# Antibody Fv variants against a Microvirus nonstructural protein

Target, a nonstructural protein from Microvirus sp.: MIYNVYVVYDKVAEEAGPPFTAVNDAVAQRMFAQMNIPLSLRSEYDLVRVAFYDSKDMLLSPDSPYCLTQKGKEDSDE

Starting Fv, numbered sequentially along each chain: VH: EVQLVESGGGLVQPGGSLRLSCAASGFTFSHKSMSWVRQAPGKGLEWVSVILPDGDTYYADSVKGRFTISRHNSKNTLYLQMNSLRAEDTAVYYCARIDSSLDVWGQGTTVTVSS VL: DIVMTQSPSFLSASVGDRVTITCRASQGIFKFLAWYQQKPGKAPKLLIYAASKLQSGVPSRFSGSGSGTEFTLTISSLQPEDFATYYCQQSYSGTGITFGQGTKLEIK

A model of the two together, with the target as the first chain:
């Protein structure tokens, strides 16, 4: 099974937190929304996908880091 | 050696359909995001679509609703189904692998949309 | 979408010159910028990723710098084989990848 690997990037500290996994970007966004971050501070953090993990062979594969919280035009996230 | 080879380009009338294929070799295909990038004659590069290892897909606004990216991991093959083709879709279409960036590209396949 | 603006659009230089090409993003993209070289009739080739990291097999005369919104590609001593078009590219936005318009480099 492939898991996606994410970090929460603190734009004020200029550092990412420890990585965590989710099965896809939608689940990771839900996990991020459930984090104990006050709404007034949310804009200081970005959710970033950084890798993929295959649980069958225990191998990580790099990805180009991709910010999920910097929305483009007409994003359908509700 | 990592290789990507596109095929399926050709001449098609406006409103028509075409399916592009990209055969991948030399790496674990199922572990990598894959992308299509196109280049109209004499123009710059334009990203078209990406598919992730988890099956999630993303599209440029110019092709949303008309193009569908897909992959068949056991065949090491990436696909682009192009429907409702327009003259502005005329381009060389490149298949590319995403590592830290678009690190491996195929040689491209040419799609011409003309009456 | 994040708009990537390259300058200059066209550049003419001599072998041995130091050449600098600039890419500006319409909003901050941290260091998630790549540079590509494309020769006529060929696919693009990755030169630089993560703003400053040299891709394997690329000559050390190529270097990249910048973060946020302003990025540069530098060729420290131009060679005849560097005649090409250069593109910057971002992948930070959640809606997709965007390229700059390109910089055509001609060698005098």
């Amino acid at each position: 099974m492939i898991y996606n690997v994410y970090v929460v990037y603190d734009k004020v500290a200029e550092e990412a937190g420890p990585p965590f996994t989710a099965v896809n970007d939608a689940v990771a966004q839900r996990m991020f929304a459930q984090m104990n971050i006050p709404l007034s501070l949310r804009s200081e953090y970005d959710l970033v996908r950084v890798a993929f993990y295959d649980s069958k062979d225990m191998l990580l594969s790099p990805d180009s880091p991709y910010c999920l919280t910097q929305k483009g035009k007409e994003d359908s996230d509700e | 050696e990592v290789q990507l080879v596109e095929s399926g380009g050709g001449l098609v009338q406006p409103g028509g359909s075409l399916r592009l294929s990209c055969a991948a070799s030399g790496f674990t295909f199922s572990h990598k995001s894959m992308s299509w990038v196109r280049q109209a004659p004499g123009k710059g590069l334009e990203w078209v679509s990406v598919i992730l290892p988890d099956g999630d897909t993303y599209y440029a606004d110019s092709v949303k609703g008309r193009f569908t990216i897909s992959r068949h991991n056991s065949k090491n093959t990436l696909y682009l189904q192009m429907n409702s083709l327009r003259a502005e879709d005329t381009a060389v279409y490149y298949c590319a692998r995403i590592d830290s960036s678009l690190d491996v590209w195929g040689q491209g396949t040419t799609v011409t949309v003309s009456s | 979408d994040i708009v990537m603006t390259q300058s200059p659009s066209f550049l003419s230089a001599s072998v041995g010159d130091r050449v600098t090409i600039t890419c500006r993003a319409s909003q901050g993209i941290f260091k998630f910028l790549a540079w590509y070289q494309q020769k006529p009739g060929k696919a693009p080739k990755l030169l630089i990723y993560a703003a400053s990291k040299l891709q394997s097999g690329v000559p050390s005369r190529f270097s990249g710098s910048g973060s946020g919104t302003e990025f540069t590609l530098t060729i420290s001593s131009l060679q005849p084989e560097d005649f090409a078009t250069y593109y910057c590219q971002q992948s930070y936005s959640g809606t997709g990848i965007t390229f700059g318009q390109g910089t055509k480099l001609e060698i005098k």

All structures and binding outcomes here were predicted by computation, and none was measured.

## The heavy-chain loops and their light-chain neighbors

The first variant combined VH D54W and VH S100T. VH Asp54 had hydrogen-bonded to target Asn4, close to the like-charged Asp25, while the VH Ser100 backbone bonded to target Ser64. The predicted binding call was a loss. No reliable complex emerged, so neither replacement could be singled out.

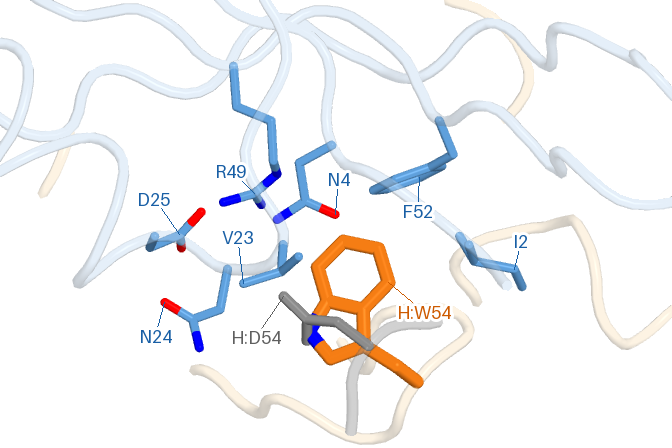
VH D54W beside target Asn4, Asn24 and Asp25, with the old side chain gray, the new one orange and target residues blue. The close-ups each come from a single predicted structure, whose polar contacts are dashed; the text goes by what most predictions agree on, which may be fewer bonds.

Next came VH S33M, VH D99W and VL T95E. VH Ser33 had grazed target Phe52 and Asp63, VH Asp99 had bonded backbone to backbone with Ser64, and VL Thr95 had rested against Gly72. In silico, the set lowered affinity. All three side chains grew, but without a dependable model, crowding remained a guess.

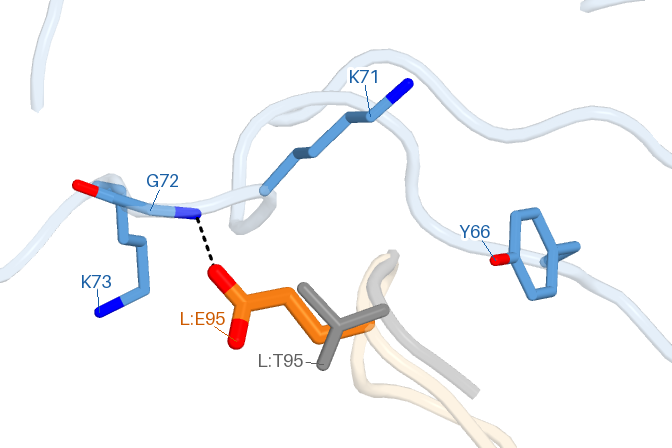
VL T95E near target Lys71, Gly72 and Lys73.

VH H31S, VH D54Y and VL F30I altered residues that had contacted target Asp54, Asn4 and Tyr9, respectively. The modelled complex bound far less tightly than that of the parent sequence. Its geometry was too uncertain to show why.

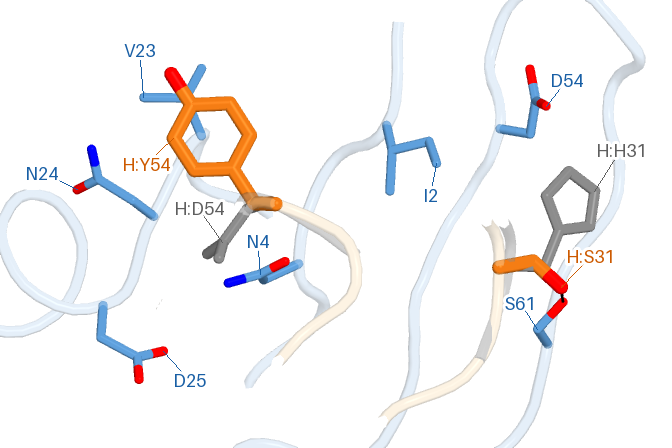
VH D54Y and VH H31S with target Asn4, Asp25 and Asp54.

VH K32Y was paired with VL S91I. VH Lys32 had only brushed target Ser61 and Pro62, whereas VL Ser91 had hydrogen-bonded to Ser64. The computed call was a large loss, with no trustworthy structure. Isoleucine lacks serine's hydroxyl, which may have contributed.

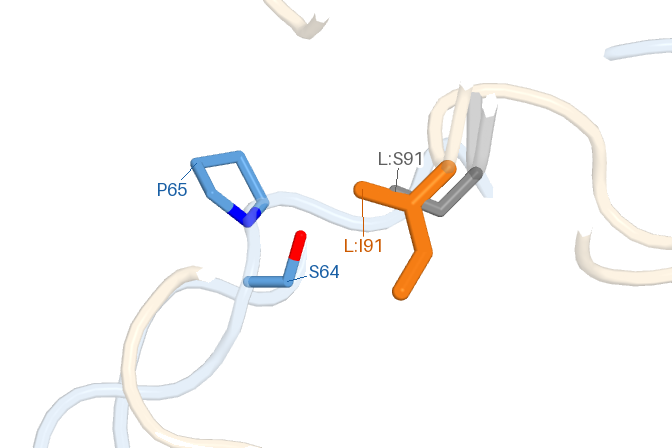
VL S91I beside target Ser64 and Pro65.

VH K32Y then appeared with VL T95G, which removed the side chain lying against target Gly72. Predicted affinity fell, and the binding mode was again unresolved. Tyrosine was common to both losses but was never tested alone.

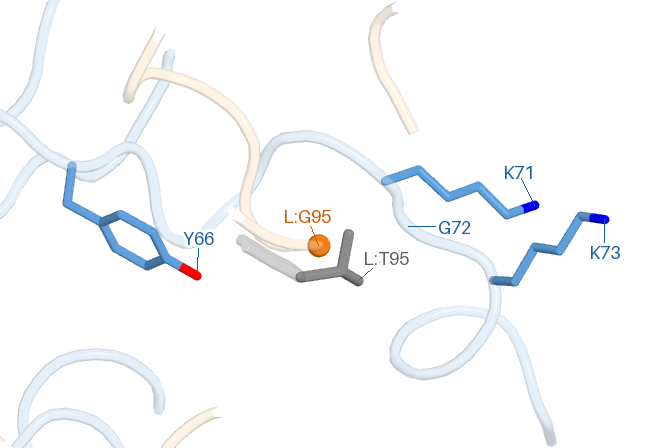
VL T95G near target Tyr66 and Gly72.

## CDR-L3 and CDR-H1

VH P53D and VL Y92H came together. VH Pro53 had leaned on target Phe52, while VL Tyr92 had hydrogen-bonded to Asp46 and the Cys67 backbone and contacted Gln70. The complex was predicted to be much weaker and could not be placed reliably. Charge beside an aromatic surface or the smaller ring at VL 92 could have been responsible.

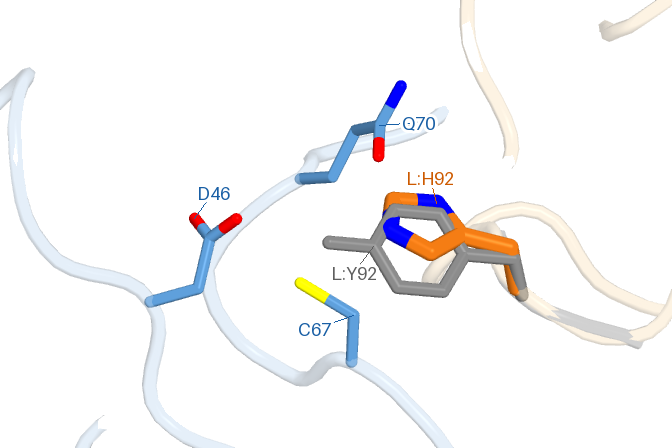
VL Y92H, laid onto the earlier design's pose, with target Asp46, Cys67 and Gln70.

VL Y92W changed that same tyrosine alone, putting its hydrogen bond to target Asp46 at stake. The predicted call was a gain, and this variant became the parent sequence. The tryptophan lay against target Val48, Pro65 and Cys67 and kept the backbone bond to Cys67. Its broader nonpolar surface apparently outweighed losing both the Asp46 bond and VL Gly94's bond to Cys67.

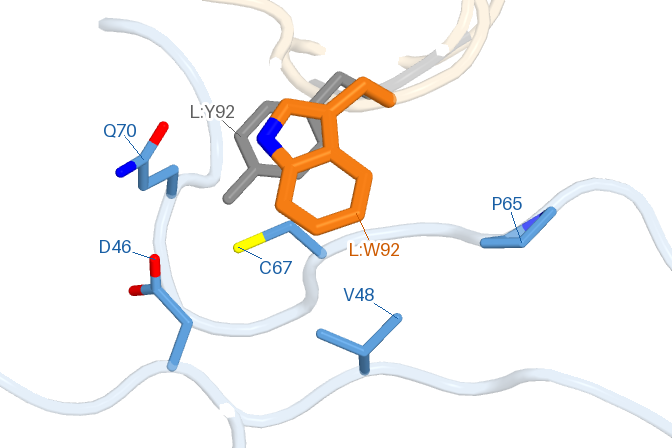
VL Y92W among target Asp46, Val48, Pro65 and Cys67.

VH H31I was combined with VL S93G. VH His31 had hydrogen-bonded to target Asp54, and VL Ser93 to the backbone of target Gln70. In silico, the pair raised affinity, and both were carried forward. VH Ile31 nestled against target Phe52, Tyr53, Asp54, Leu59 and Ser61, while VL Gly93 made little contact. Nearby, VH Thr28 reached target Leu59, and VH Lys32 and VH Ser33 bonded to Ser61 and Asp63, respectively. A better-seated CDR-H1 was a plausible cause, although the glycine may also have helped.

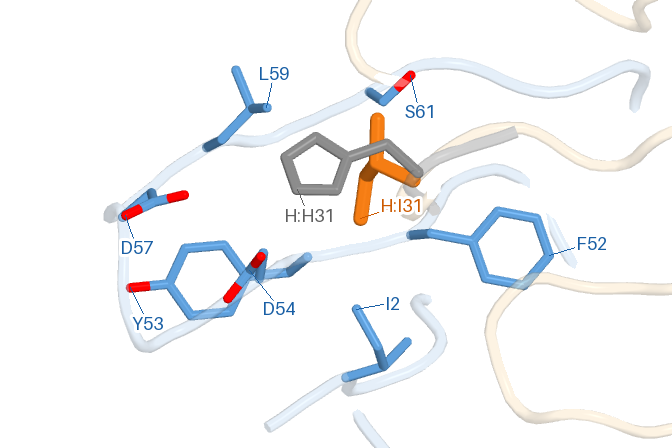
VH H31I against target Phe52, Tyr53, Asp54, Leu59 and Ser61.

VL W92L exchanged the ring spanning target Val48, Pro65 and Cys67 for a branched side chain. The modelled complex bound far less tightly than that of the parent sequence. Leucine touched only Cys67 and lost the backbone bond, suggesting that the site needed breadth as well as hydrophobicity.

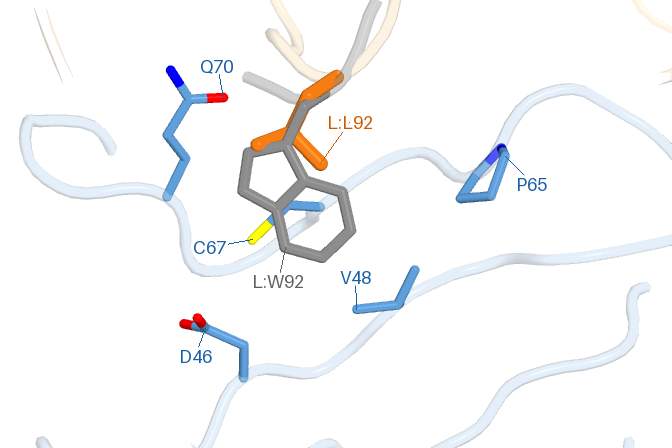
VL W92L with target Val48, Pro65 and Cys67.

## Around target Phe52 and across the light-chain contacts

VH L52Y replaced a leucine lying against target Arg49 and Phe52. The computed call was essentially no change, and the parent sequence stayed. Tyrosine kept those contacts and hydrogen-bonded to Arg49, and VL Trp92 bonded to target Gln70. However, VH Tyr58 lost its bond to target Asp25, perhaps cancelling any benefit.

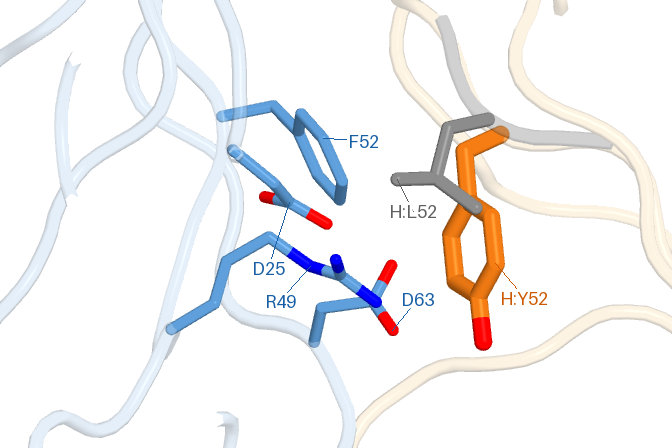
VH L52Y beside target Arg49 and Phe52.

VH I31G and VL W92Y changed the residues covering the target's Phe52–Leu59 patch and Val48–Pro65 patch, respectively. Predicted affinity dropped sharply. Glycine scarcely reached the target, and the contacts of VH Thr28 and VH Lys32 disappeared. Tyrosine retained target Val48 and Cys67 but missed Pro65. Reduced coverage at both sites probably contributed.

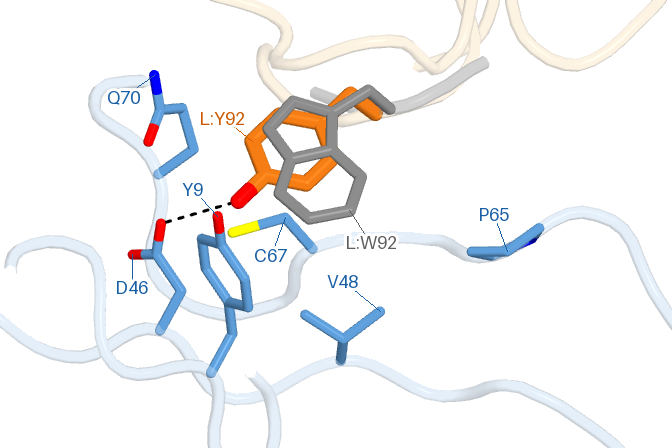
VL W92Y with target Val48, Pro65 and Cys67.

VH S33V and VL F30L replaced a serine bonded to target Asp63 and a phenylalanine resting on target Tyr9. The modelled complex bound about as tightly as that of the parent sequence, which was retained. Valine traded the hydrogen bond for contact with target Phe52, and leucine still met Tyr9. With small gains and losses elsewhere, the exchanges seemed to balance.

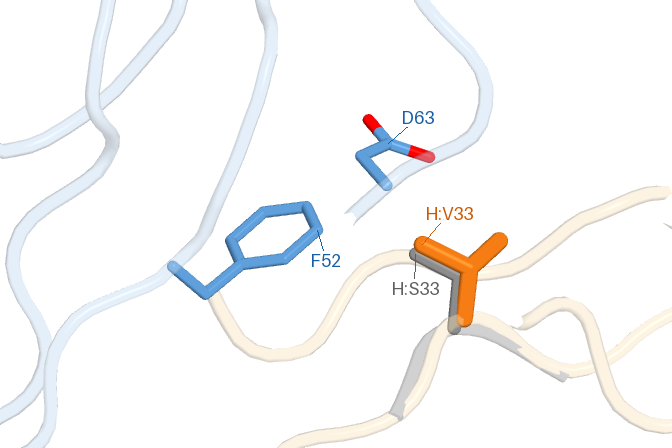
VH S33V with target Phe52 and Asp63.

VH P53Y and VL G93N altered the proline against target Phe52 and the glycine skimming target Tyr66 and Gln70. The predicted call was a large loss, and no credible complex was obtained. Proline and glycine both have unusual backbone preferences, so either loop may have changed shape.

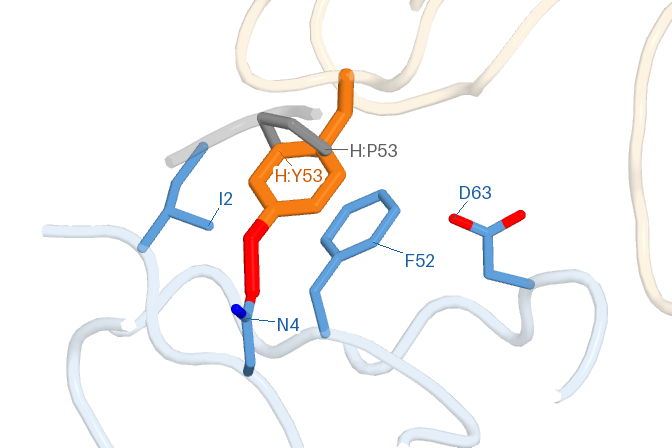
VH P53Y near target Ile2, Asn4 and Phe52.

## CDR-H2 and CDR-H3

VH L52Q, VH S100V and VL F30M were made together. VH Leu52 had contacted target Arg49 and Phe52, the VH Ser100 backbone had bonded to Ser64, and VL Phe30 had met Tyr9. In silico, affinity rose, and all three entered the parent sequence. Glutamine hydrogen-bonded to Arg49 while staying against Phe52, valine and methionine preserved the earlier contacts, and VH Asp54 reached target Ile2. Unlike tyrosine, glutamine gained the Arg49 bond without costing VH Tyr58 its partner. That may have helped, though no replacement was isolated.

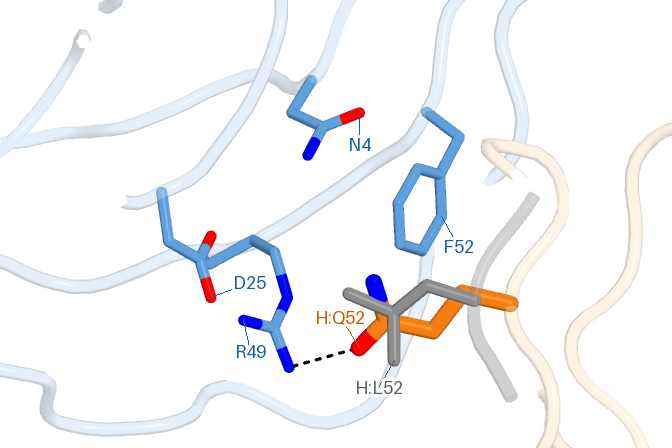
VH L52Q beside target Arg49 and Phe52.

VH D54E was paired with VH S101R. The aspartate had touched target Ile2 and hydrogen-bonded to Asn4, while the serine had just skirted Ser64. The complex was predicted to bind far less tightly than that of the parent sequence. Glutamate kept only Ile2, arginine added little contact, and VH Ser33 lost its bond to target Asp63. The longer acid may have fitted Asn4 poorly, but the arginine could also have disturbed the interface.

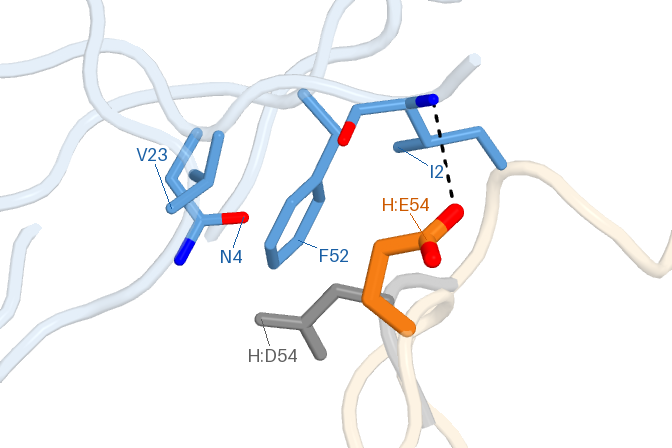
VH D54E with target Ile2 and Asn4.

## What the target favored

The best design carried VH H31I, L52Q and S100V with VL F30M, Y92W and S93G. Its interface was confidently modelled, and it was predicted to bind far better than the starting Fv.

Final sequence: VH: EVQLVESGGGLVQPGGSLRLSCAASGFTFSIKSMSWVRQAPGKGLEWVSVIQPDGDTYYADSVKGRFTISRHNSKNTLYLQMNSLRAEDTAVYYCARIDVSLDVWGQGTTVTVSS VL: DIVMTQSPSFLSASVGDRVTITCRASQGIMKFLAWYQQKPGKAPKLLIYAASKLQSGVPSRFSGSGSGTEFTLTISSLQPEDFATYYCQQSWGGTGITFGQGTKLEIK

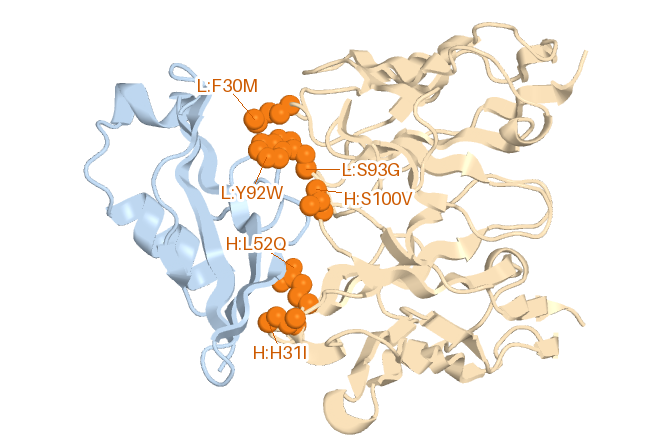
The whole final complex, with the target pale blue, the binder pale orange and side chains that differ from the start as orange spheres.

The predictions favored covering two largely nonpolar patches. The clearest preference was for a broad aromatic, tryptophan, at VL 92 over target Val48, Pro65 and Cys67. The other, seen only in combined replacements, was for a branched hydrophobe at VH 31 against target Phe52, Tyr53 and Leu59.

Around these, the favored design had glutamine at VH 52 for target Arg49, a short acid at VH 54 for Asn4, and backbone bonds from CDR-H3 to Ser64. VL 30 appeared to accept several sizeable nonpolar side chains against target Tyr9.

The predictions argued against shrinking VL 92 or stripping the side chain from VH 31. More tentatively, since each came with other changes, they disfavored replacing VH Pro53, enlarging VH Asp54, or introducing tyrosine at VH 32 or isoleucine at VL 91. Extra hydrogen bonds alone did not ensure better predicted binding.